User: The site on this DUF86 domain-containing protein, from the Parcubacteria group, is a mostly helical surface where greasy side chains lie among charged and polar ones. How can a minibinder cover the first kind without paying too much to strip water from the second?

Target sequence: MKDNNVYIDLIIAACKKISEYITGLDESAFLKQSIVQSAVLMQLQIVGEIAKKLDEKTTSKIDAPWKMIVGLRNLISHDYFALELGTIWKIAAADIPDLEEKLHAYLKTLGTSYVPPFGDTTPLME

Starting binder: SREELVKKLAEKYGLPENIASLAVASAVAARYEPDFAELLESEEDVKEFLVFMLGEVSDEEAKKFYEILKELAQ

Predicted starting complex, target first:
Amino acid sequence: MKDNNVYIDLIIAACKKISEYITGLDESAFLKQSIVQSAVLMQLQIVGEIAKKLDEKTTSKIDAPWKMIVGLRNLISHDYFALELGTIWKIAAADIPDLEEKLHAYLKTLGTSYVPPFGDTTPLME
Amino acid sequence: SREELVKKLAEKYGLPENIASLAVASAVAARYEPDFAELLESEEDVKEFLVFMLGEVSDEEAKKFYEILKELAQ
């Protein structure tokens, strides 16, 4: 069994990438940029894949819509063409920042007993 | 075709095409993913899923969505 806190860090990284990809865009601009759309869809799939690996002990401590996040990955993997881009935009622009905030809050509750596998929680300098 | 099916279901059930399209996509995903199928096992489960995907959804829209899932599962 892998460390669930590593999975949390990986989800946070994917959330940060989504936020970076849409920085400075509104919905209208997002709908016109197919490369950004594809990049966001890829990261949403990653979020759902990793969320599926979390155990209930971890997910019960984090008030996030885990079943829906995994469900979104299932939809994307089988039929992303049927998903409206406005839905993808809403998830990327609102739900993903909310998820990331909750994940950061969870990691803070671990205190000194948690050592992130990729160093401290300071944002990457990129 | 997928587009023809979506239009027929939207008209049959009186749903916006975006909701009918999501229902068709959901039926497809549920065929291949047991955890996803479990997410959609009742009208209440469907309502929660649709609120996540679309924001506001009426109980009547959730009921119609669920009926489409049942029709396509046959």
């Amino acid at each position: 069994m892998k460390d669930n806190n590593v999975y949390i860090d990986l989800i946070i990284a994917a959330c940060k990438k989504i936020s970076e990809y849409i920085t400075g865009l509104d919905e209208s601009a997002f709908l016109k940029q197919s490369i950004v759309q594809s990049a966001v869809l890829m990261q949403l799939q990653i979020v759902g894949e990793i969320a599926k690996k979390l155990d209930e002990k971890t997910t019960s401590k984090i008030d996030a819509p885990w079943k829906m996040i995994v469900g979104l990955r299932n939809l994307i993997s089988h039929d992303y063409f049927a998903l409206e881009l406005g839905t993808i935009w809403k998830i990327a622009a609102a739900d993903i920042p909310d998820l990331e905030e909750k994940l950061h809050a969870y990691l803070k509750t671990l205190g000194t007993s948690y050592v992130p596998p990729f160093g401290d929680t300071t944002p990457l300098m990129e | 075709s997928r587009e023809e099916l979506v239009k027929k279901l939207a008209e049959k059930y009186g749903l916006p095409e975006n909701i009918a399209s999501l229902a068709v996509a959901s039926a497809v995903a549920a065929r291949y993913e047991p955890d996803f199928a479990e997410l959609l096992e009742s009208e209440e489960d469907v309502k929660e899923f649709l609120v996540f995907m679309l924001g506001e959804v009426s109980d009547e829209e959730a009921k119609k969505f669920y009926e489409i899932l049942k029709e396509l599962a046959q």

Expert: All structures and binding effects discussed here are computed, with none measured by experiment. In the starting model, binder helices 3 and 4 lay Phe36, Phe49, Phe52 and Met53 across a target patch that includes Met68, Leu72, Leu75 and Ile91. Binder helix 2 and the following loop face a more polar stretch, including target Asn74, His78, Asp79 and Glu84. Each candidate is compared with its parent, the best design so far.

User: What happens with V51S and M53E in helix 4?

Expert: The candidate ranks far lower and is dropped. In the parent, binder Val51 only grazes target Lys90, while binder Met53 rests against target Leu72, Leu75 and Thr87. The altered binder cannot be placed reliably. Burying a carboxylate among leucines is a plausible cause, though the serine may contribute too.

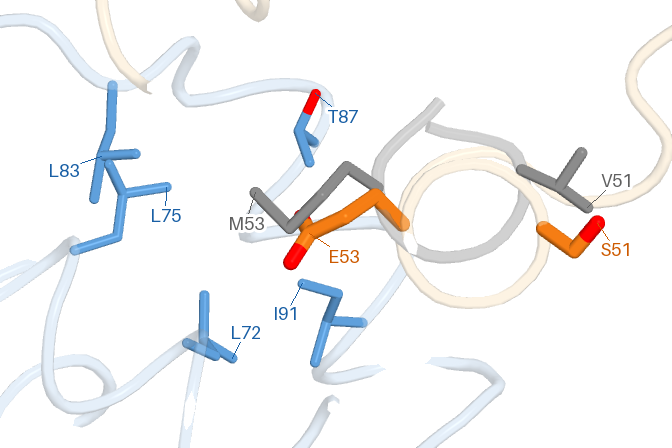
M53E and V51S, with old side chains in gray and new ones in orange, near target Leu72, Leu75, Thr87 and Ile91 in blue. Throughout, dashed lines are the polar contacts of just the one model drawn; a bond that most other predictions lack is treated as absent in the text.

User: How does F52M fare, in the same helix?

Expert: It ranks lower, so the starting design remains the parent. Binder Phe52 sits against target Pro65, Met68 and Ile91 and makes a backbone hydrogen bond with target Lys90. The methionine version has no dependable predicted arrangement. Since methionine is also hydrophobic, the result suggests that the ring's flat, rigid shape matters.

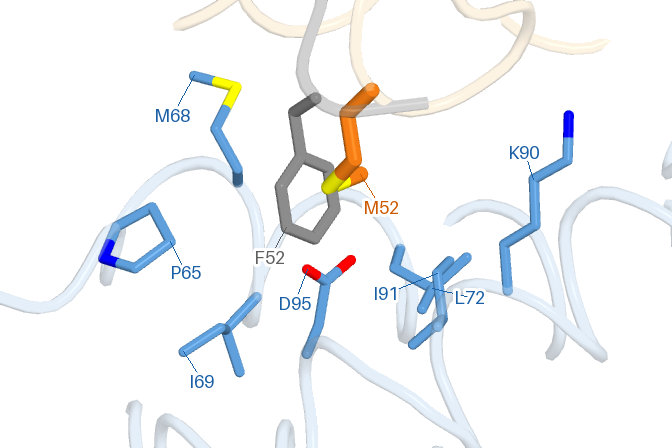
F52M beside target Pro65, Met68, Lys90 and Ile91.

User: What about N18S with A29V, both in helix 2?

Expert: This pair ranks far higher and becomes the parent. Binder Ala29 hardly reaches target Asn74, Leu75 and His78, whereas valine packs against them all. Binder Ser18 touches target Glu84 as the asparagine does. Elsewhere, binder Tyr32 loses its packing with target His78, and binder Glu33 its salt bridge to target Arg73. Valine's extra methyl groups probably fill a gap, but the gain belongs to the pair.

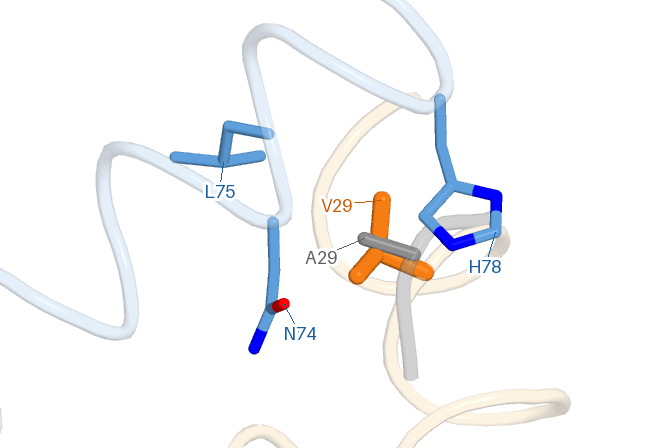
A29V facing target Asn74, Leu75 and His78.

User: And F36N, in helix 3?

Expert: It ranks far lower and is discarded. The parent's Phe36 covers target Gly71 and Leu75, and with asparagine the binder's position becomes uncertain. Glycine has no side chain, so it leaves a shallow space on a helix where a ring can lie. A small polar amide is presumably a poor replacement.

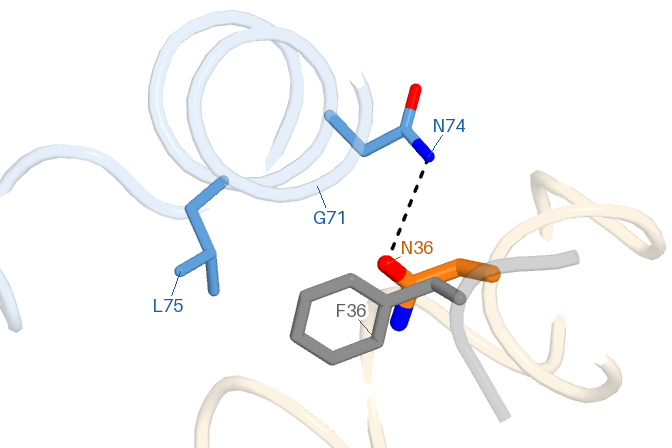
F36N with target Gly71, Asn74 and Leu75.

User: What comes of combining V29A and F52Y?

Expert: The combination ranks far lower, leaving the parent in place. Back at alanine, binder position 29 holds target His78 but gives up Asn74 and Leu75. Binder Tyr52 retains target Met68 and Ile91 while losing Pro65 and the backbone hydrogen bond to Lys90. Binder Tyr32 and Phe36 pick up some packing, but both changed sites lose some, and either could be responsible.

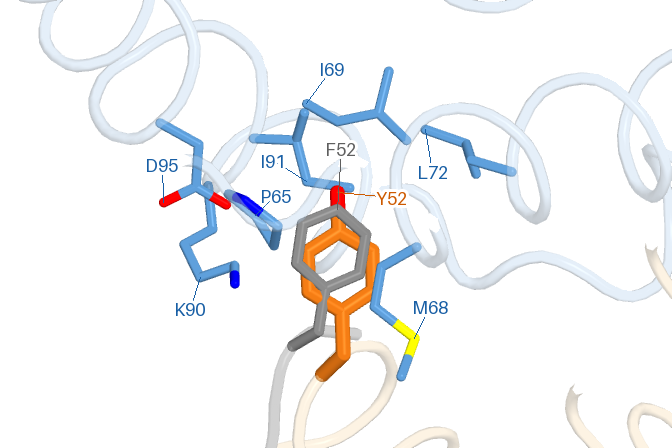
F52Y among target Pro65, Met68, Lys90 and Ile91.

User: How does F49L, in helix 4, compare?

Expert: It ranks about level with the parent and is not adopted. Binder Phe49 spans target Met68 and Leu75, while leucine reaches only Met68. Binder Ser18 also leaves target Glu84. Meanwhile, binder Tyr32, Glu33 and Phe36 gain contacts with target His78, Arg73 and Asn74, respectively. An aromatic ring appears dispensable at this position.

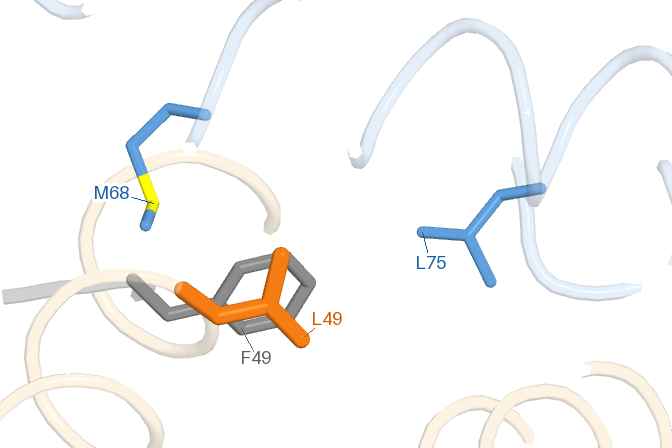
F49L next to target Met68 and Leu75.

User: What do E48Y and L54T do in that helix?

Expert: Together they rank lower, and neither is kept. Binder Tyr48 leans on target Met68, which the glutamate only brushes. Binder Leu54 lightly touches target Thr87, and its replacement has no lasting contact. Salt bridges appear from binder Glu33 and Asp45 to target Arg73 and Lys67, but binder Met53 loses target Leu75. That lost packing, or threonine's weaker tendency to form helices, may outweigh the gains.

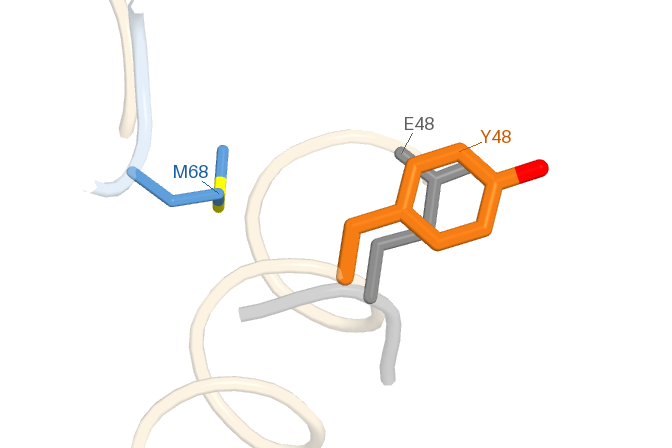
E48Y alongside target Met68.

User: Where does F49V land?

Expert: It ranks far lower, so the binder keeps Phe49. Valine holds target Met68 and loses Leu75, just as leucine does, so these contacts don't explain the difference. Valine is shorter and branches at the beta carbon, right beside the backbone, which may suit this helix less well.

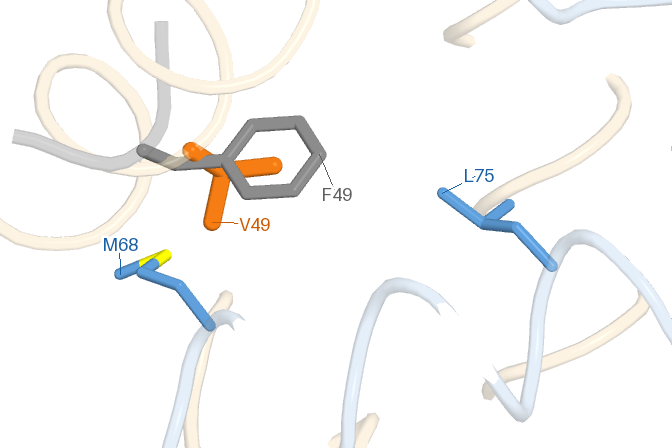
F49V opposite target Met68 and Leu75.

User: What about S26D in helix 2, with G55A in the loop after helix 4?

Expert: That candidate ranks far lower and is set aside. In the parent, binder Ser26 skims target Leu75 and binder Gly55 skims target Lys90. No trustworthy complex emerges after the changes. Aspartate might bring charge too near the leucine, or alanine might restrict a turn that needs glycine's flexibility.

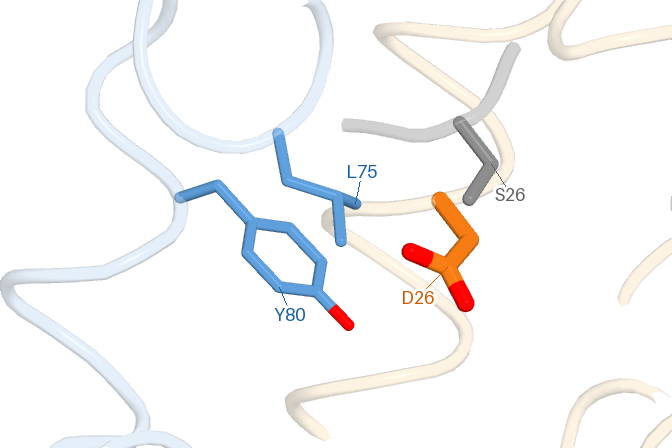
S26D near target Leu75 and Tyr80.

User: How do Y32W and F36S perform together?

Expert: They rank far lower, and the parent stands. Binder Tyr32, in helix 2, has only a glancing contact with target His78, whereas binder Phe36 lies over target Gly71 and Leu75. The new side chains cannot be located with confidence. Losing the Phe36 ring would fit the F36N result, although the bulky tryptophan could also interfere.

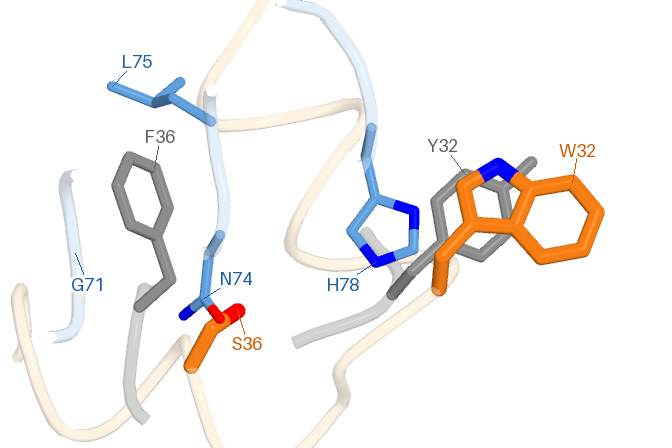
F36S and Y32W with target Gly71, Asn74, Leu75 and His78.

User: And S21K plus V28K, along helix 2?

Expert: This candidate ranks higher and takes over as parent. Where binder Ser21 scarcely meets target Ala82, lysine packs against it and forms a salt bridge with target Glu84. Binder Lys28 just reaches target His78 and Asp79, while valine has no consistent partner. Binder Tyr32, Glu33 and Phe36 also regain contacts with target His78, Arg73 and Asn74. Long, positive side chains plausibly suit this acidic edge, though neither lysine is tested alone.

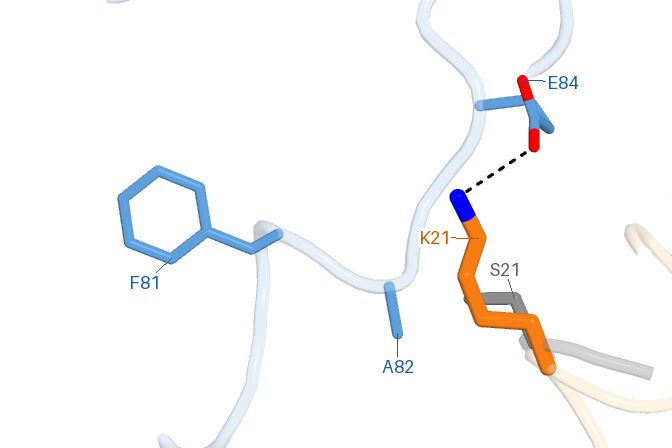
S21K beside target Phe81, Ala82 and Glu84.

User: What is the result for E33K with F49V?

Expert: It ranks far lower, and both changes are dropped. Binder Glu33, in the loop after helix 2, forms a salt bridge with target Arg73 and a hydrogen bond with His78. Lysine loses both and puts a positive charge near that arginine. Binder Val49 again misses target Leu75. Repulsion may hurt, but F49V alone ranks far lower on the earlier parent, so the lysine's share is unknown.

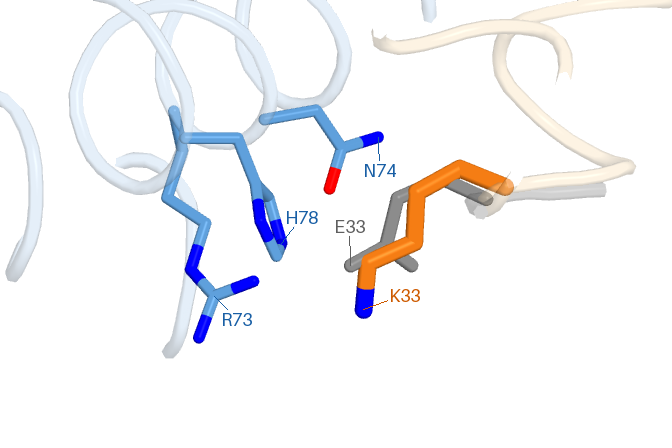
E33K facing target Arg73, Asn74 and His78.

User: How about F49D?

Expert: Aspartate ranks far lower, and the parent is unchanged. The prediction settles on no clear placement for this binder. Its change sets a short, charged group where the ring meets target Met68 and Leu75, and those side chains probably cannot repay a carboxylate for the water it gives up.

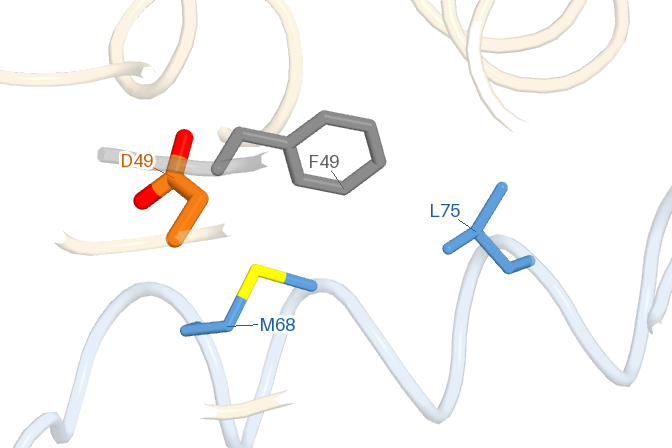
F49D with target Met68 and Leu75.

User: And F49I?

Expert: It too ranks far lower and is not kept. Isoleucine touches target Met68 but not Leu75, and nearby binder Phe52 loses target Pro65 and its backbone hydrogen bond to Lys90. New contacts from binder Leu22 to target Leu75 and from binder Lys28 to the target's His78 backbone apparently don't compensate. Isoleucine has leucine's size but valine's beta branching, which points to shape as the difficulty.

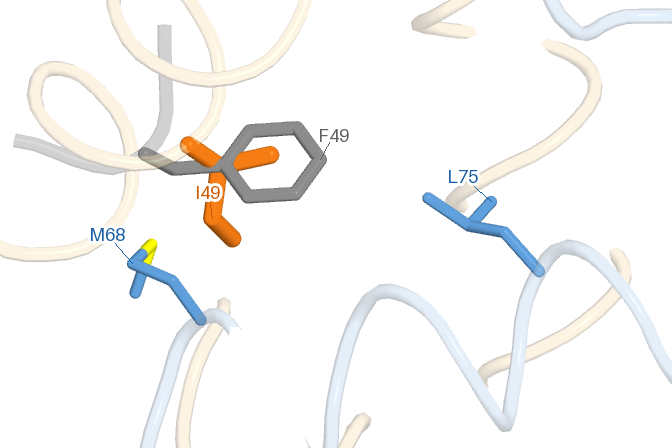
F49I near target Met68 and Leu75.

User: What follows from L39I in helix 3 together with F52A?

Expert: The pair ranks far lower, so the parent carries on. There, binder Leu39 rests on target Lys67 and binder Phe52 on target Pro65, Met68 and Ile91. The candidate's own contacts are too uncertain to describe. Cutting the ring down to a methyl group likely leaves a hollow, but its effect cannot be separated from the isoleucine's.

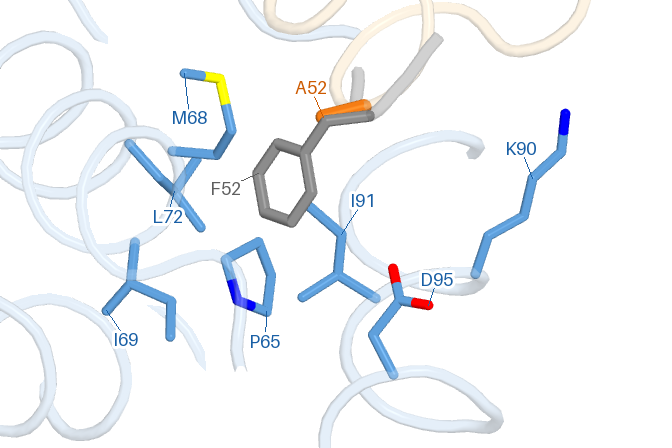
F52A amid target Pro65, Met68, Lys90 and Ile91.

User: How does S26L with F52Y turn out?

Expert: It ranks far lower and goes no further. Binder Leu26 packs against target Leu75, which serine hardly touches, and binder Phe49 gains target Leu72. However, binder Phe36 loses target Leu75, and binder Tyr52 again lacks target Pro65 and the backbone bond to Lys90. That repeated loss suggests the added hydroxyl fits poorly, though the new leucine may also crowd Phe36.

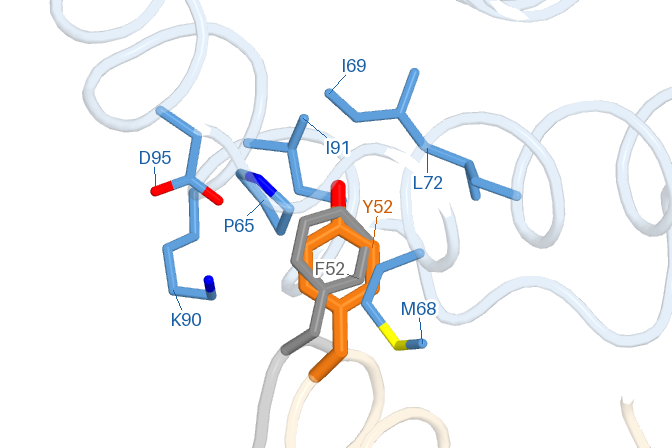
F52Y shown with target Pro65, Met68, Leu72 and Lys90.

User: What about K28Y and L39D?

Expert: These rank far lower, and neither carries forward. Binder Tyr28 gives up the lysine's light contact with target His78 and Asp79, and binder Tyr32 slips off His78 as well. Binder Asp39 still lies against target Lys67, as leucine does, without forming a salt bridge. Such modest shifts don't fully explain the drop; losing a positive charge or a hydrophobic side chain could each matter.

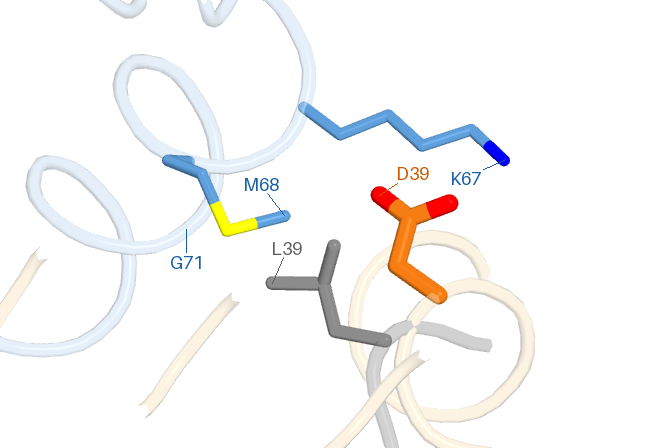
L39D next to target Lys67, Met68 and Gly71.

User: What does A25G do, in helix 2?

Expert: It ranks higher and becomes the parent. Binder Ala25 presses on target Asp79, while glycine only brushes target Leu75, Asp79 and Ala82. Binder Lys28 now packs against that aspartate, although binder Tyr32 loses target His78 and binder Glu33 loses its salt bridge to target Arg73. Glycine usually costs helix stability, so perhaps removing the methyl group allows a closer fit that offsets this.

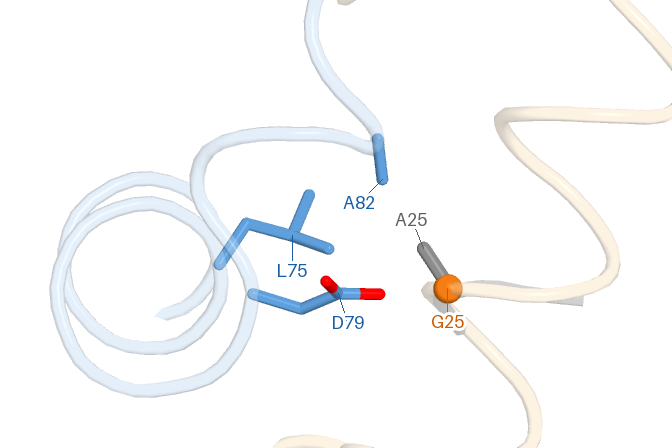
A25G opposite target Leu75, Asp79 and Ala82.

User: And G25V with E33S?

Expert: The candidate ranks lower and is not adopted. Binder Val25 makes fuller contact than glycine with target Asp79 and Ala82. Binder Ser33 hydrogen-bonds to target Asn74 but lacks the glutamate's packing and its bond to target His78. Other contacts appear, including a salt bridge from binder Asp45 to target Lys67, while binder Ser18 and Met53 lose target Glu84 and Leu75. Valine may shift the helix, or serine may be too short.

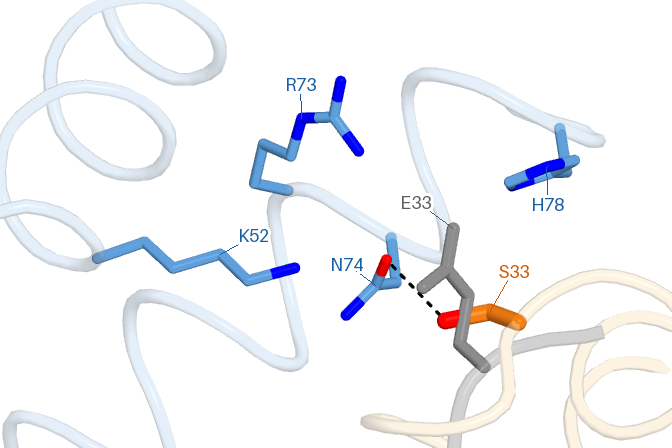
E33S near target Lys52, Arg73, Asn74 and His78.

User: Which design is best overall?

Expert: The one carrying N18S, S21K, A25G, V28K and A29V. It ranks far higher than the start, and its interface is confidently predicted. All its changes lie in helix 2, though the model also shows binder Asp35 forming a salt bridge with target Lys52 and a hydrogen bond with target Asn74.

Final binder: SREELVKKLAEKYGLPESIAKLAVGSAKVARYEPDFAELLESEEDVKEFLVFMLGEVSDEEAKKFYEILKELAQ

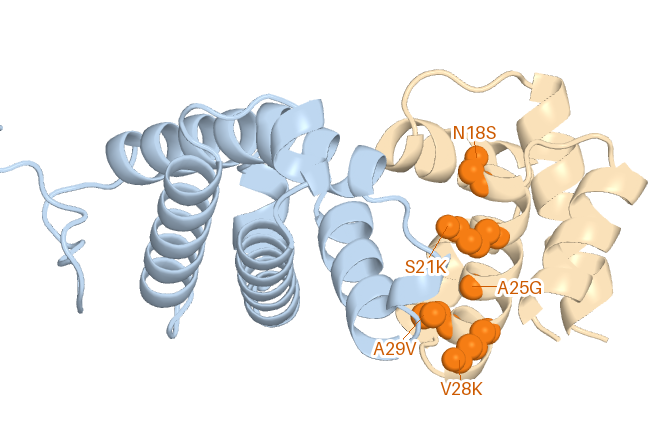
The whole final complex, with the target in pale blue, the binder in pale orange and side chains that differ from the start as orange spheres.

User: What does this target want from a binder?

Expert: The predictions favor a closely shaped hydrophobic center: binder Phe36 over target Gly71 and Leu75, binder Phe52 against target Pro65, Met68 and Ile91, and binder Met53 against target Leu72, Leu75 and Thr87. Binder position 49 accepts phenylalanine or leucine beside target Met68, and the best design keeps its Leu39 nearby.

Along the polar stretch, they favor glycine at binder position 25. With less certainty, because the changes come in pairs, they also favor the binder's Val29 by target Leu75, its Lys21 and Lys28 toward target Glu84 and Asp79, and its Glu33 by target His78.

They disfavor small polar residues at binder position 36, beta-branched or acidic ones at 49, and the replacements tried at 52, even the similar tyrosine. For predicted binding, charge appears best placed at the rim, facing an opposite charge, with the hydrophobic center left intact.